Interviewer: The target is a GNAT family N-acetyltransferase from Pseudomonadota, an enzyme family that moves acetyl groups from acetyl-CoA onto other molecules. What are the starting sequences?

Designer: The binder is an antibody Fv, one heavy and one light variable domain, numbered sequentially along each chain.

Target: MAAAAEQLTFARCDMGEVWHLLKAARTERVKTNPAETLDQLMARGEAFKVVLDGEIVGAYLLEVHGPEVWILLAGGKAPVDLAHYGLAMIESQAQEFDSIGFQTRRPGLIKKAKRAGFEVAAVVMRKRLR

Starting design, heavy then light: VH: EVQLVESGGGLVQPGGSLRLSCAASGFTHRIARMHWVRQAPGKGLEWVAGINMRKGDTYYADSVKGRFTISADTSKNTAYLQMNSLRAEDTAVYYCARPLGLFEKAIKYWGQGTLVTVSS VL: DIQMTQSPSSLSASVGDRVTITCRASQFSPLSILAWYQQKPGKAPKLLIYGADFLASGVPSRFSGSGSGTDFTLTISSLQPEDFATYYCQQYYNGRYTFGQGTKVEIK

This is the structural model for those sequences.
Amino acid sequence: MAAAAEQLTFARCDMGEVWHLLKAARTERVKTNPAETLDQLMARGEAFKVVLDGEIVGAYLLEVHGPEVWILLAGGKAPVDLAHYGLAMIESQAQEFDSIGFQTRRPGLIKKAKRAGFEVAAVVMRKRLR
Amino acid sequence: EVQLVESGGGLVQPGGSLRLSCAASGFTHRIARMHWVRQAPGKGLEWVAGINMRKGDTYYADSVKGRFTISADTSKNTAYLQMNSLRAEDTAVYYCARPLGLFEKAIKYWGQGTLVTVSS
Amino acid sequence: DIQMTQSPSSLSASVGDRVTITCRASQFSPLSILAWYQQKPGKAPKLLIYGADFLASGVPSRFSGSGSGTDFTLTISSLQPEDFATYYCQQYYNGRYTFGQGTKVEIK
């Protein structure tokens, strides 16, 4: 675990390098924000790659939202806890701001985020009309 | 056009004081973080101080802590370095420096530097 | 504090040679960011590489970076006359920057 974490690097990148990871990550966001297109999200944010042993294993988009940094999309899969290390890195990147925030429906990520000091700020309610 | 311009360098005696300024222009965003990096004659680069202009947090190298004070005027996009109790080893070219972006901390923007000479 | 040690301190090489410069951090930090800079005499440093291996805009493709953890390299695949300079690695962690001591590359 510690040795695998020692091999993680984080860098700003071009959207094309991480397109497939961001496209996969949008699947969860579409469930809560159905009007947003991937093109609209990518136009709003700066892209970052997460590299393990020379391979891109994760990606995320960051947007400035007033005094807050918003994590628009994040995705990836690796034999290390990307959520844990990713949130810690984003906190370091966003030191100049008052807070960081994101949306999720994933109970496991909510639990991890709470352990990392996040609070639930809002709940999105939706009613389908016929 | 992006530009960082340092000023205020000069000759000063040991124990003296000097105030450097760094004016920033041409940036599309308000400056969130500014740094000073120095280079003694024939030596390498040494980070000296940094300031988070949004929150006011300041950071100092151990070699200057307690003697130097970094500050900023966000309305003028200008950072300052107040240098007190100057020593001969503070003799260097002082560069104003700014990161590539708000989240990428690698330094992209550098001024041309201002020389500070501390000599009796 | 993290110290950055570069090797070699200086080298001489011919135009067309492959040049490799190494940088070692004194301790591991998973949240640190590594960059490489080129500095010519009388000039401010120029960013070459950030995120250990990402080439900065406008930098020739003969420059590349690699490495992770505590060990990093800068490679110039085919040295050109304009590559005569001093090269610095730099790590950022928790509001602070640390530079390596520099590697002077002389041509001829």
């Amino acid at each position: 675990m510690a040795a695998a974490a020692e091999q993680l690097t984080f860098a700003r990148c071009d959207m094309g390098e991480v397109w497939h990871l961001l496209k996969a990550a949008r699947t969860e966001r579409v469930k809560t924000n159905p009007a947003e297109t991937l093109d609209q999200l990518m136009a709003r944010g700066e892209a970052f790659k997460v590299v393990l042993d020379g391979e891109i294993v994760g990606a995320y988009l960051l947007e400035v939202h007033g005094p807050e940094v918003w994590i628009l999309l994040a995705g990836g899969k690796a034999p290390v806890d990307l959520a844990h290390y990713g949130l810690a890195m984003i906190e370091s990147q966003a030191q100049e701001f008052d807070s960081i925030g994101f949306q999720t429906r994933r109970p496991g990520l909510i639990k991890k985020a709470k352990r990392a000091g996040f609070e639930v700020a809002a709940v999105v309610m939706r009613k389908r009309l016929r | 056009e992006v530009q960082l311009v340092e000023s205020g360098g000069g000759l000063v005696q040991p124990g003296g004081s000097l105030r450097l300024s760094c004016a920033a222009s041409g940036f599309t965003h308000r400056i969130a973080r500014m740094h000073w990096v120095r280079q003694a004659p024939g030596k390498g680069l040494e980070w000296v101080a940094g300031i988070n202009m949004r929150k006011g947090d300041t950071y100092y190298a151990d070699s200057v802590k307690g003697r130097f004070t970094i500050s900023a005027d966000t309305s003028k996009n200008t950072a300052y370095l107040q240098m007190n109790s100057l020593r001969a080893e503070d003799t260097a070219v002082y560069y104003c420096a700014r990161p590539l972006g708000l989240f990428e901390k690698a330094i992209k923007y550098w001024g041309q530097g201002t020389l500070v000479t501390v000599s009796s | 504090d993290i110290q950055m040690t570069q090797s070699p301190s200086s080298l001489s090489a011919s135009v067309g040679d492959r040049v490799t410069i190494t940088c070692r951090a004194s301790q591991f930090s998973p949240l640190s960011i590594l960059a490489w800079y080129q500095q010519k005499p009388g000039k401010a440093p120029k960013l070459l590489i950030y995120g250990a291996d990402f080439l900065a805009s406008g930098v020739p493709s003969r420059f590349s970076g690699s490495g992770s953890g505590t060990d990093f390299t800068l490679t110039i695949s085919s040295l050109q006359p304009e590559d005569f300079a001093t090269y610095y690695c730099q790590q950022y962690y928790n509001g602070r920057y640390t530079f390596g001591q520099g590697t002077k590359v002389e041509i001829k």

Interviewer: How does the starting design sit?

Designer: I'll label binder residues heavy or light; unlabelled residues are the target's. The heavy chain covers the loop around E96 and F97. Heavy R33 and K105 both form salt bridges with E96, and heavy F103 packs among F48, L62, V64 and V69, a greasy patch. The light chain reaches the helices, with light L31 on A88 and M89, while light Y92 and N94 hydrogen-bond to Q95. Both the structures and the verdicts on binding are computed, the verdicts from how predicted interfaces score; nothing here is measured.

Interviewer: The first step is heavy R33N. What does the arginine do, and is predicted binding impaired by the mutation?

Designer: Heavy R33 lies against E96 and pairs with its negative charge. Yes, predicted binding is impaired, so the starting design stays the best design so far. The model doesn't place the asparagine reliably, so there are no new contacts to read. A likely reason is that asparagine has no positive charge to offer E96.

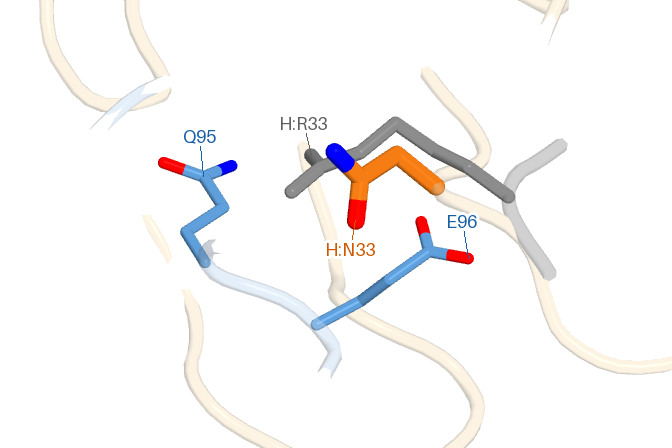
Heavy R33N near Q95 and E96 of the target, with the old side chain in gray, the new one in orange and the target's residues in blue. These views use one predicted model apiece and draw its polar contacts as dashes; the discussion ignores those that don't recur across predictions.

Interviewer: Next comes heavy R33V/heavy K105P/light N94G. After these mutations, how well is the binder predicted to bind?

Designer: The old residues are the two partners of E96, with heavy K105 also hydrogen-bonding to the backbone of Q93, plus light N94, which hydrogen-bonds to Q95. The prediction is probably less well than before, and the starting design is kept. None of the three new side chains is placed with confidence. Removing two positive charges beside E96 plausibly hurts, but the step can't divide the blame among the mutations.

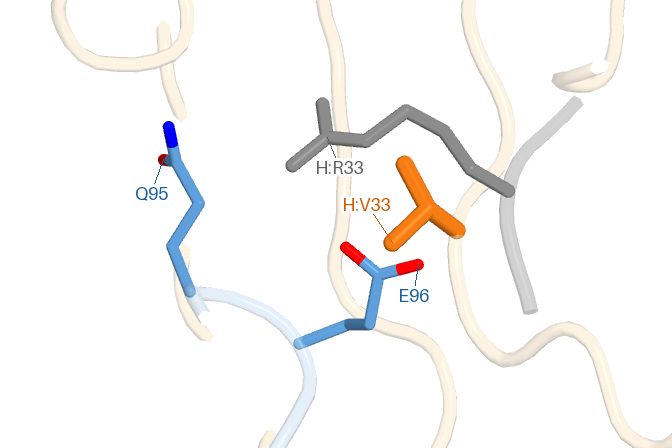
Heavy R33V near Q95 and E96 of the target.

Interviewer: Now light L31T, on the helix side. Is the binder predicted to become less sticky toward the target?

Designer: Light L31 packs on A88 and M89. No, it is predicted to become much stickier, and light T31 is carried forward. The threonine keeps both contacts and adds S92. Perhaps a small, partly polar side chain suits this mix of alanine, methionine and serine better than a purely greasy one. Nearby, light D53 loses its salt bridge with K49, while heavy E104 gains a hydrogen bond to the backbone of R12.

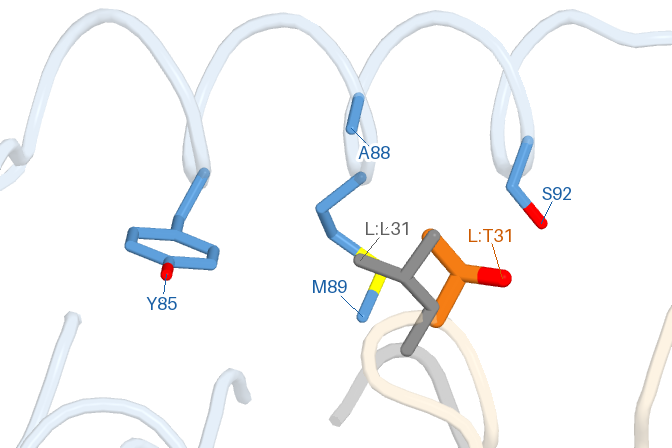
Light L31T near Y85, A88, M89 and S92 of the target.

Interviewer: The next step is heavy L102I/light A56D/light N94D. Is predicted binding impaired?

Designer: Heavy L102 makes only loose contact with V64, Q93, E96 and F97. Light A56 has no steady target contact, and light N94 hydrogen-bonds to Q95. Not at all; predicted binding is enhanced, and all three mutations are carried forward. Heavy I102 now packs firmly on V64 and F97, and light D94 keeps the bond to Q95. Light D56 still touches nothing steadily. The greasy contact of the isoleucine may help, but the three mutations came together, so none can claim the gain.

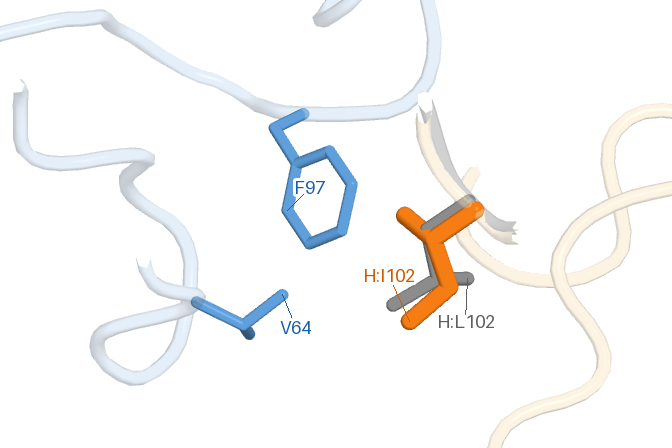
Heavy L102I near V64 and F97 of the target.

Interviewer: Then heavy A32Y. How well is this version predicted to bind?

Designer: Heavy A32 is a tiny side chain that only grazes E96. Probably better than before, so heavy Y32 joins the best design so far. The tyrosine packs on both E96 and F97. The likely reason is size and aromaticity: it offers F97 a broad ring where alanine offers almost nothing. Light I33 also gains contact with M89.

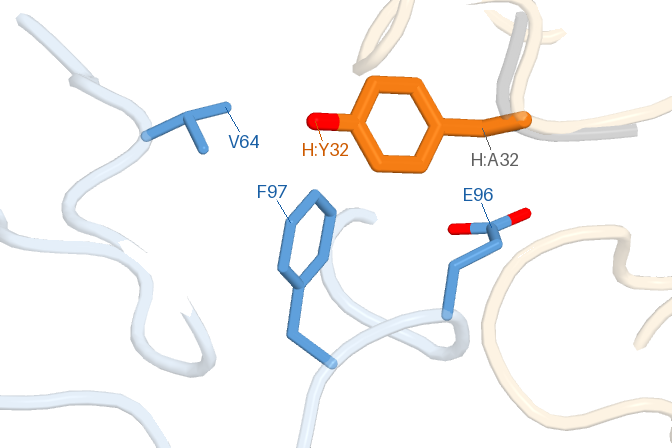
Heavy A32Y near V64, E96 and F97 of the target.

Interviewer: Heavy R33V returns, this time alone. Does the binder become less sticky, by prediction?

Designer: In the best design so far, heavy R33 hydrogen-bonds to Q95 as well as packing on E96 and pairing with its charge. Yes, less sticky is the prediction, and heavy R33 stays. Heavy V33 still packs on E96, but valine can neither form the salt bridge nor make the hydrogen bond. That probably matters more than the packing it retains. Heavy Y59 picks up a hydrogen bond to Q95, evidently without making up the loss.

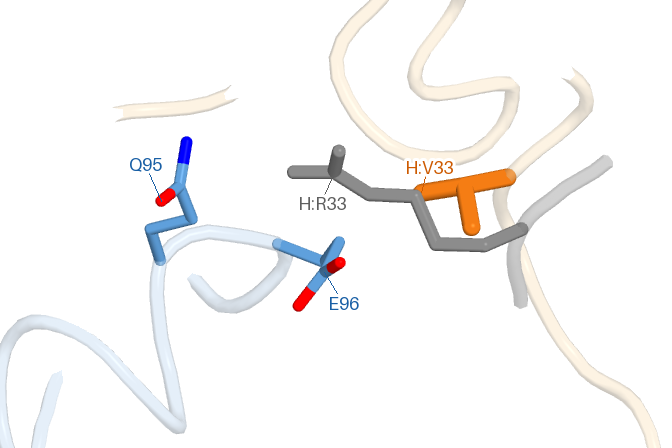
Heavy R33V in the improved design, near Q95 and E96 of the target.

Interviewer: What about heavy N52G? Is predicted binding impaired?

Designer: Heavy N52 packs on E96. Yes, the prediction is impaired binding, and the asparagine is kept. Heavy G52 has no steady target contact, as might be expected of a residue with no side chain. Around it, heavy K55 and Y59 gain hydrogen bonds at Q95, but heavy R33 loses its own bond there and heavy R54 its packing on F97. The count of polar contacts alone wouldn't explain the verdict.

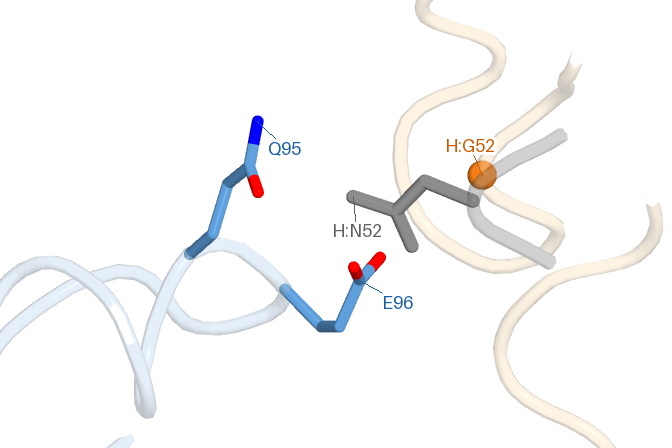
Heavy N52G near Q95 and E96 of the target.

Interviewer: Over to the light chain with P30D/Y92F/D94E. How well is the binder predicted to bind?

Designer: Light P30 only brushes F10, Y85 and M89, while light Y92 and D94 each hydrogen-bond to Q95. Probably much less well than before, and none of the three is kept. Light D30 packs on Y85, but light F92 has no steady contact and light E94 merely grazes Q95. Phenylalanine lacks tyrosine's hydroxyl, so losing that hydrogen bond makes sense. How much each mutation costs can't be told.

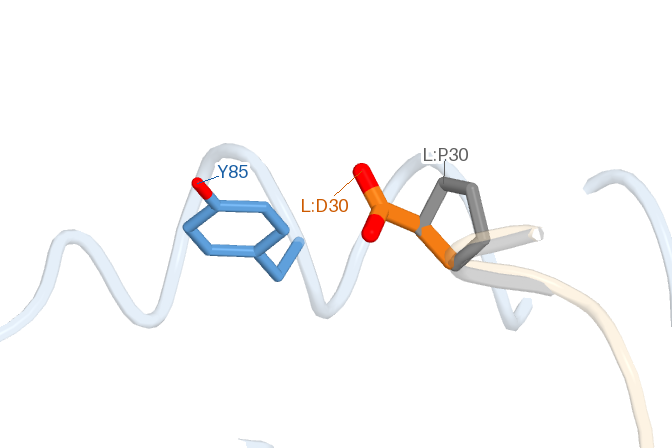
Light P30D near Y85 of the target.

Interviewer: Light G95N is next. Is the binder predicted to become less sticky?

Designer: Light G95 makes a hydrogen bond to Q95 through its own backbone. No, about equally sticky, so the mutation isn't carried forward. Light N95 only grazes Q95, and the hydrogen bonds from heavy R33 and light D94 to Q95 disappear too. Light Y50 gains contact with A11. The contacts don't explain why the prediction holds steady.

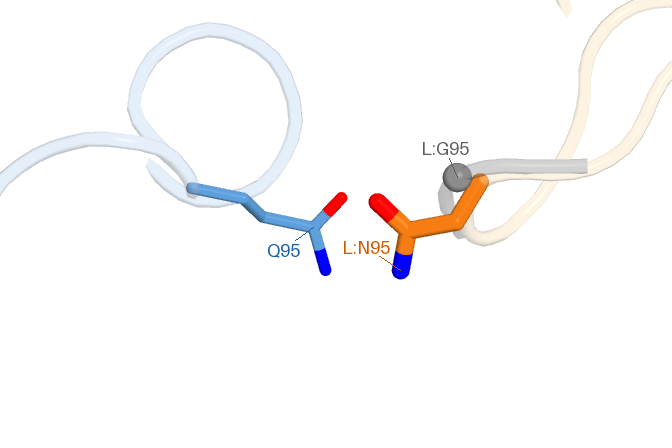
Light G95N near Q95 of the target.

Interviewer: Now heavy N52G/L100Q/E104D. Is predicted binding impaired?

Designer: Heavy N52 packs on E96 and heavy L100 on R12, while heavy E104 packs on R12 and hydrogen-bonds to its backbone. Yes, strongly impaired by prediction, and all three old residues stay. Heavy G52 loses its contact, and heavy Q100 hardly meets R12. Heavy D104 gains a salt bridge with R12 but loses the backbone hydrogen bond. Heavy N52G already looks harmful alone; the other two can't be judged separately.

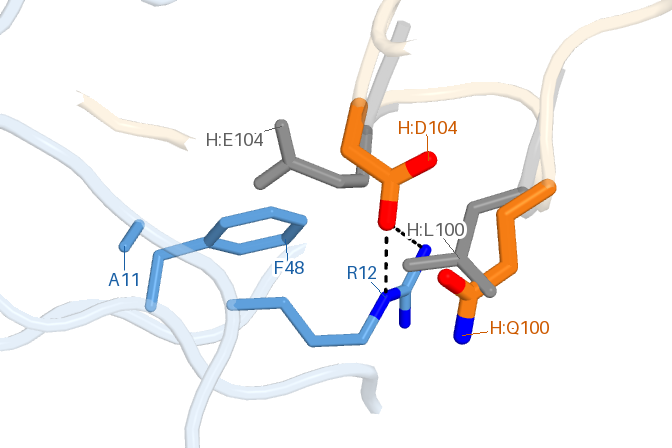
Heavy E104D and L100Q near A11, R12 and F48 of the target.

Interviewer: And heavy K108A? How well is that predicted to bind?

Designer: Heavy K108 has no steady contact with the target. Probably about as well as before, so the lysine stays. Heavy A108 makes no steady contact either, which fits a position away from the interface.

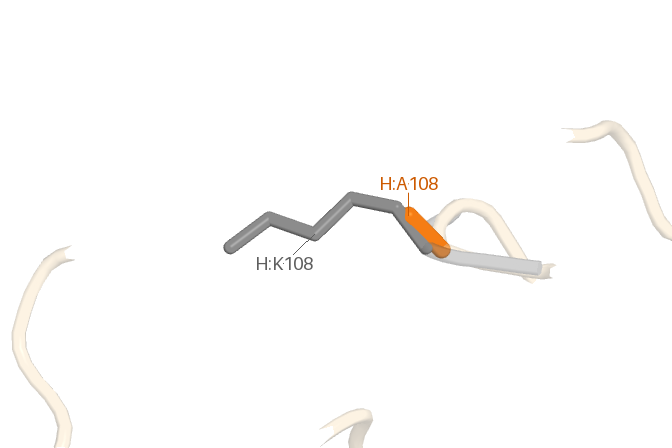
Heavy K108A, with no target residue close enough to be drawn.

Interviewer: Next, heavy R33D/light P30G/light T31Y. Is the binder predicted to become less sticky?

Designer: Heavy R33 holds E96 and Q95, light P30 brushes the helix side, and light T31 packs on A88, M89 and S92. Yes, far less sticky by prediction, and nothing is carried forward. No new side chain has a trustworthy placement. Heavy D33 would set a negative charge near the negative E96, a plausible source of trouble, but the shares of the other two remain unknown.

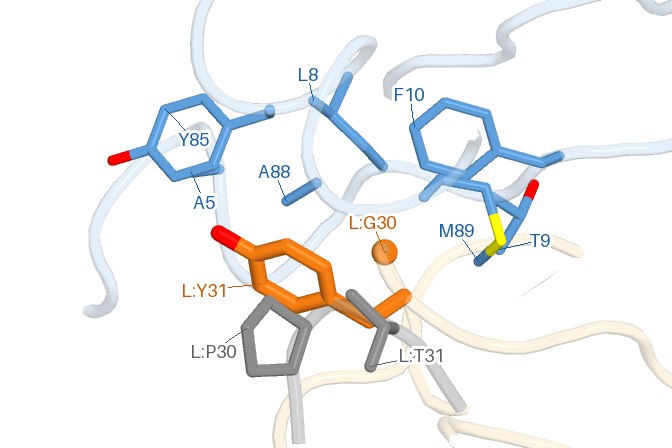
Light T31Y and P30G near A5, L8, T9, F10, Y85, A88 and M89 of the target.

Interviewer: Heavy I102L puts leucine back. Is predicted binding impaired?

Designer: Heavy I102 packs on V64 and F97. Yes, impaired by prediction, so the isoleucine stays. Heavy L102 falls back to loose contact, and heavy R54 loses its packing on F97. Both residues are greasy and equal in size, so the difference probably lies in shape. This step isolates the position, and it supports isoleucine.

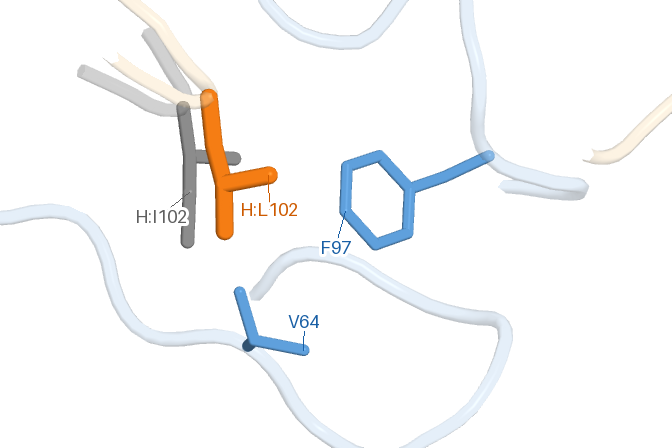
Heavy I102L near V64 and F97 of the target.

Interviewer: Then heavy Y32N/light Y50F/light Y92Q. How well is the binder predicted to bind?

Designer: Heavy Y32 packs on E96 and F97, light Y50 on R12, and light Y92 hydrogen-bonds to Q95. Probably less well than before, and all three tyrosines stay. Heavy N32 barely reaches E96, and light Q92 has no steady contact, though light F50 packs on both A11 and R12. Losing the aromatic ring beside F97 may contribute, but the mutations aren't separated.

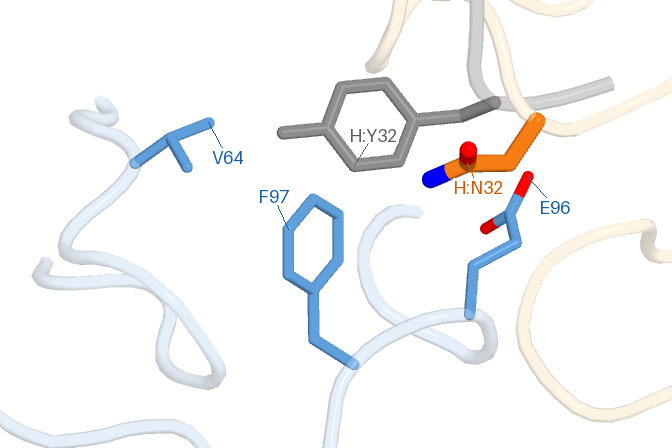
Heavy Y32N near V64, E96 and F97 of the target.

Interviewer: So which design finishes as the best?

Designer: The one with heavy A32Y/L102I and light L31T/A56D/N94D, predicted to bind far better than the starting design.

Final design, heavy then light: VH: EVQLVESGGGLVQPGGSLRLSCAASGFTHRIYRMHWVRQAPGKGLEWVAGINMRKGDTYYADSVKGRFTISADTSKNTAYLQMNSLRAEDTAVYYCARPLGIFEKAIKYWGQGTLVTVSS VL: DIQMTQSPSSLSASVGDRVTITCRASQFSPTSILAWYQQKPGKAPKLLIYGADFLDSGVPSRFSGSGSGTDFTLTISSLQPEDFATYYCQQYYDGRYTFGQGTKVEIK

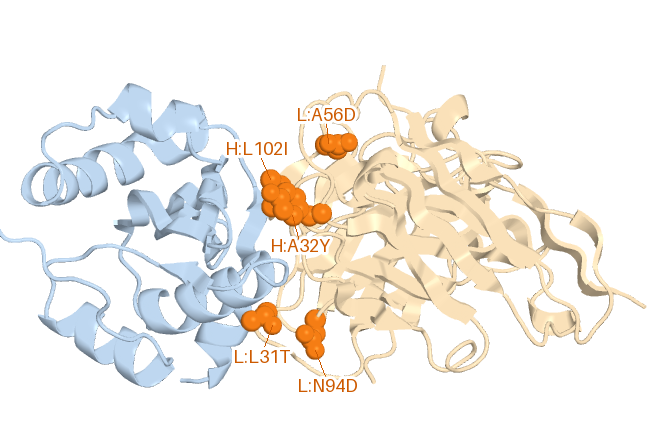
The whole final complex, with the target in pale blue, the binder in pale orange and the side chains that differ from the start as orange spheres.

Interviewer: What does this target want from a binder?

Designer: The predictions favor a positive charge facing E96. Heavy R33 does that job, and asparagine or valine there is predicted to cost binding; aspartate appears only in a poor combination. Heavy N52 should keep its side chain. Beside F97, they favor an aromatic residue at heavy 32 and isoleucine, rather than leucine, at heavy 102. On the helix side, light 31 favors small, partly polar threonine over leucine; tyrosine there is doubtful, having been tried only alongside other mutations.

At Q95, light Y92 and D94 are worth keeping, though their separate value is unproven, and light G95 seems to tolerate asparagine. Heavy L100 and E104 look useful against R12, with the same caution. Heavy K108 appears free to change. What to avoid, then, is stripping the charge facing E96, trimming side chains that cover E96 and F97, or assuming that a new contact repays a lost one.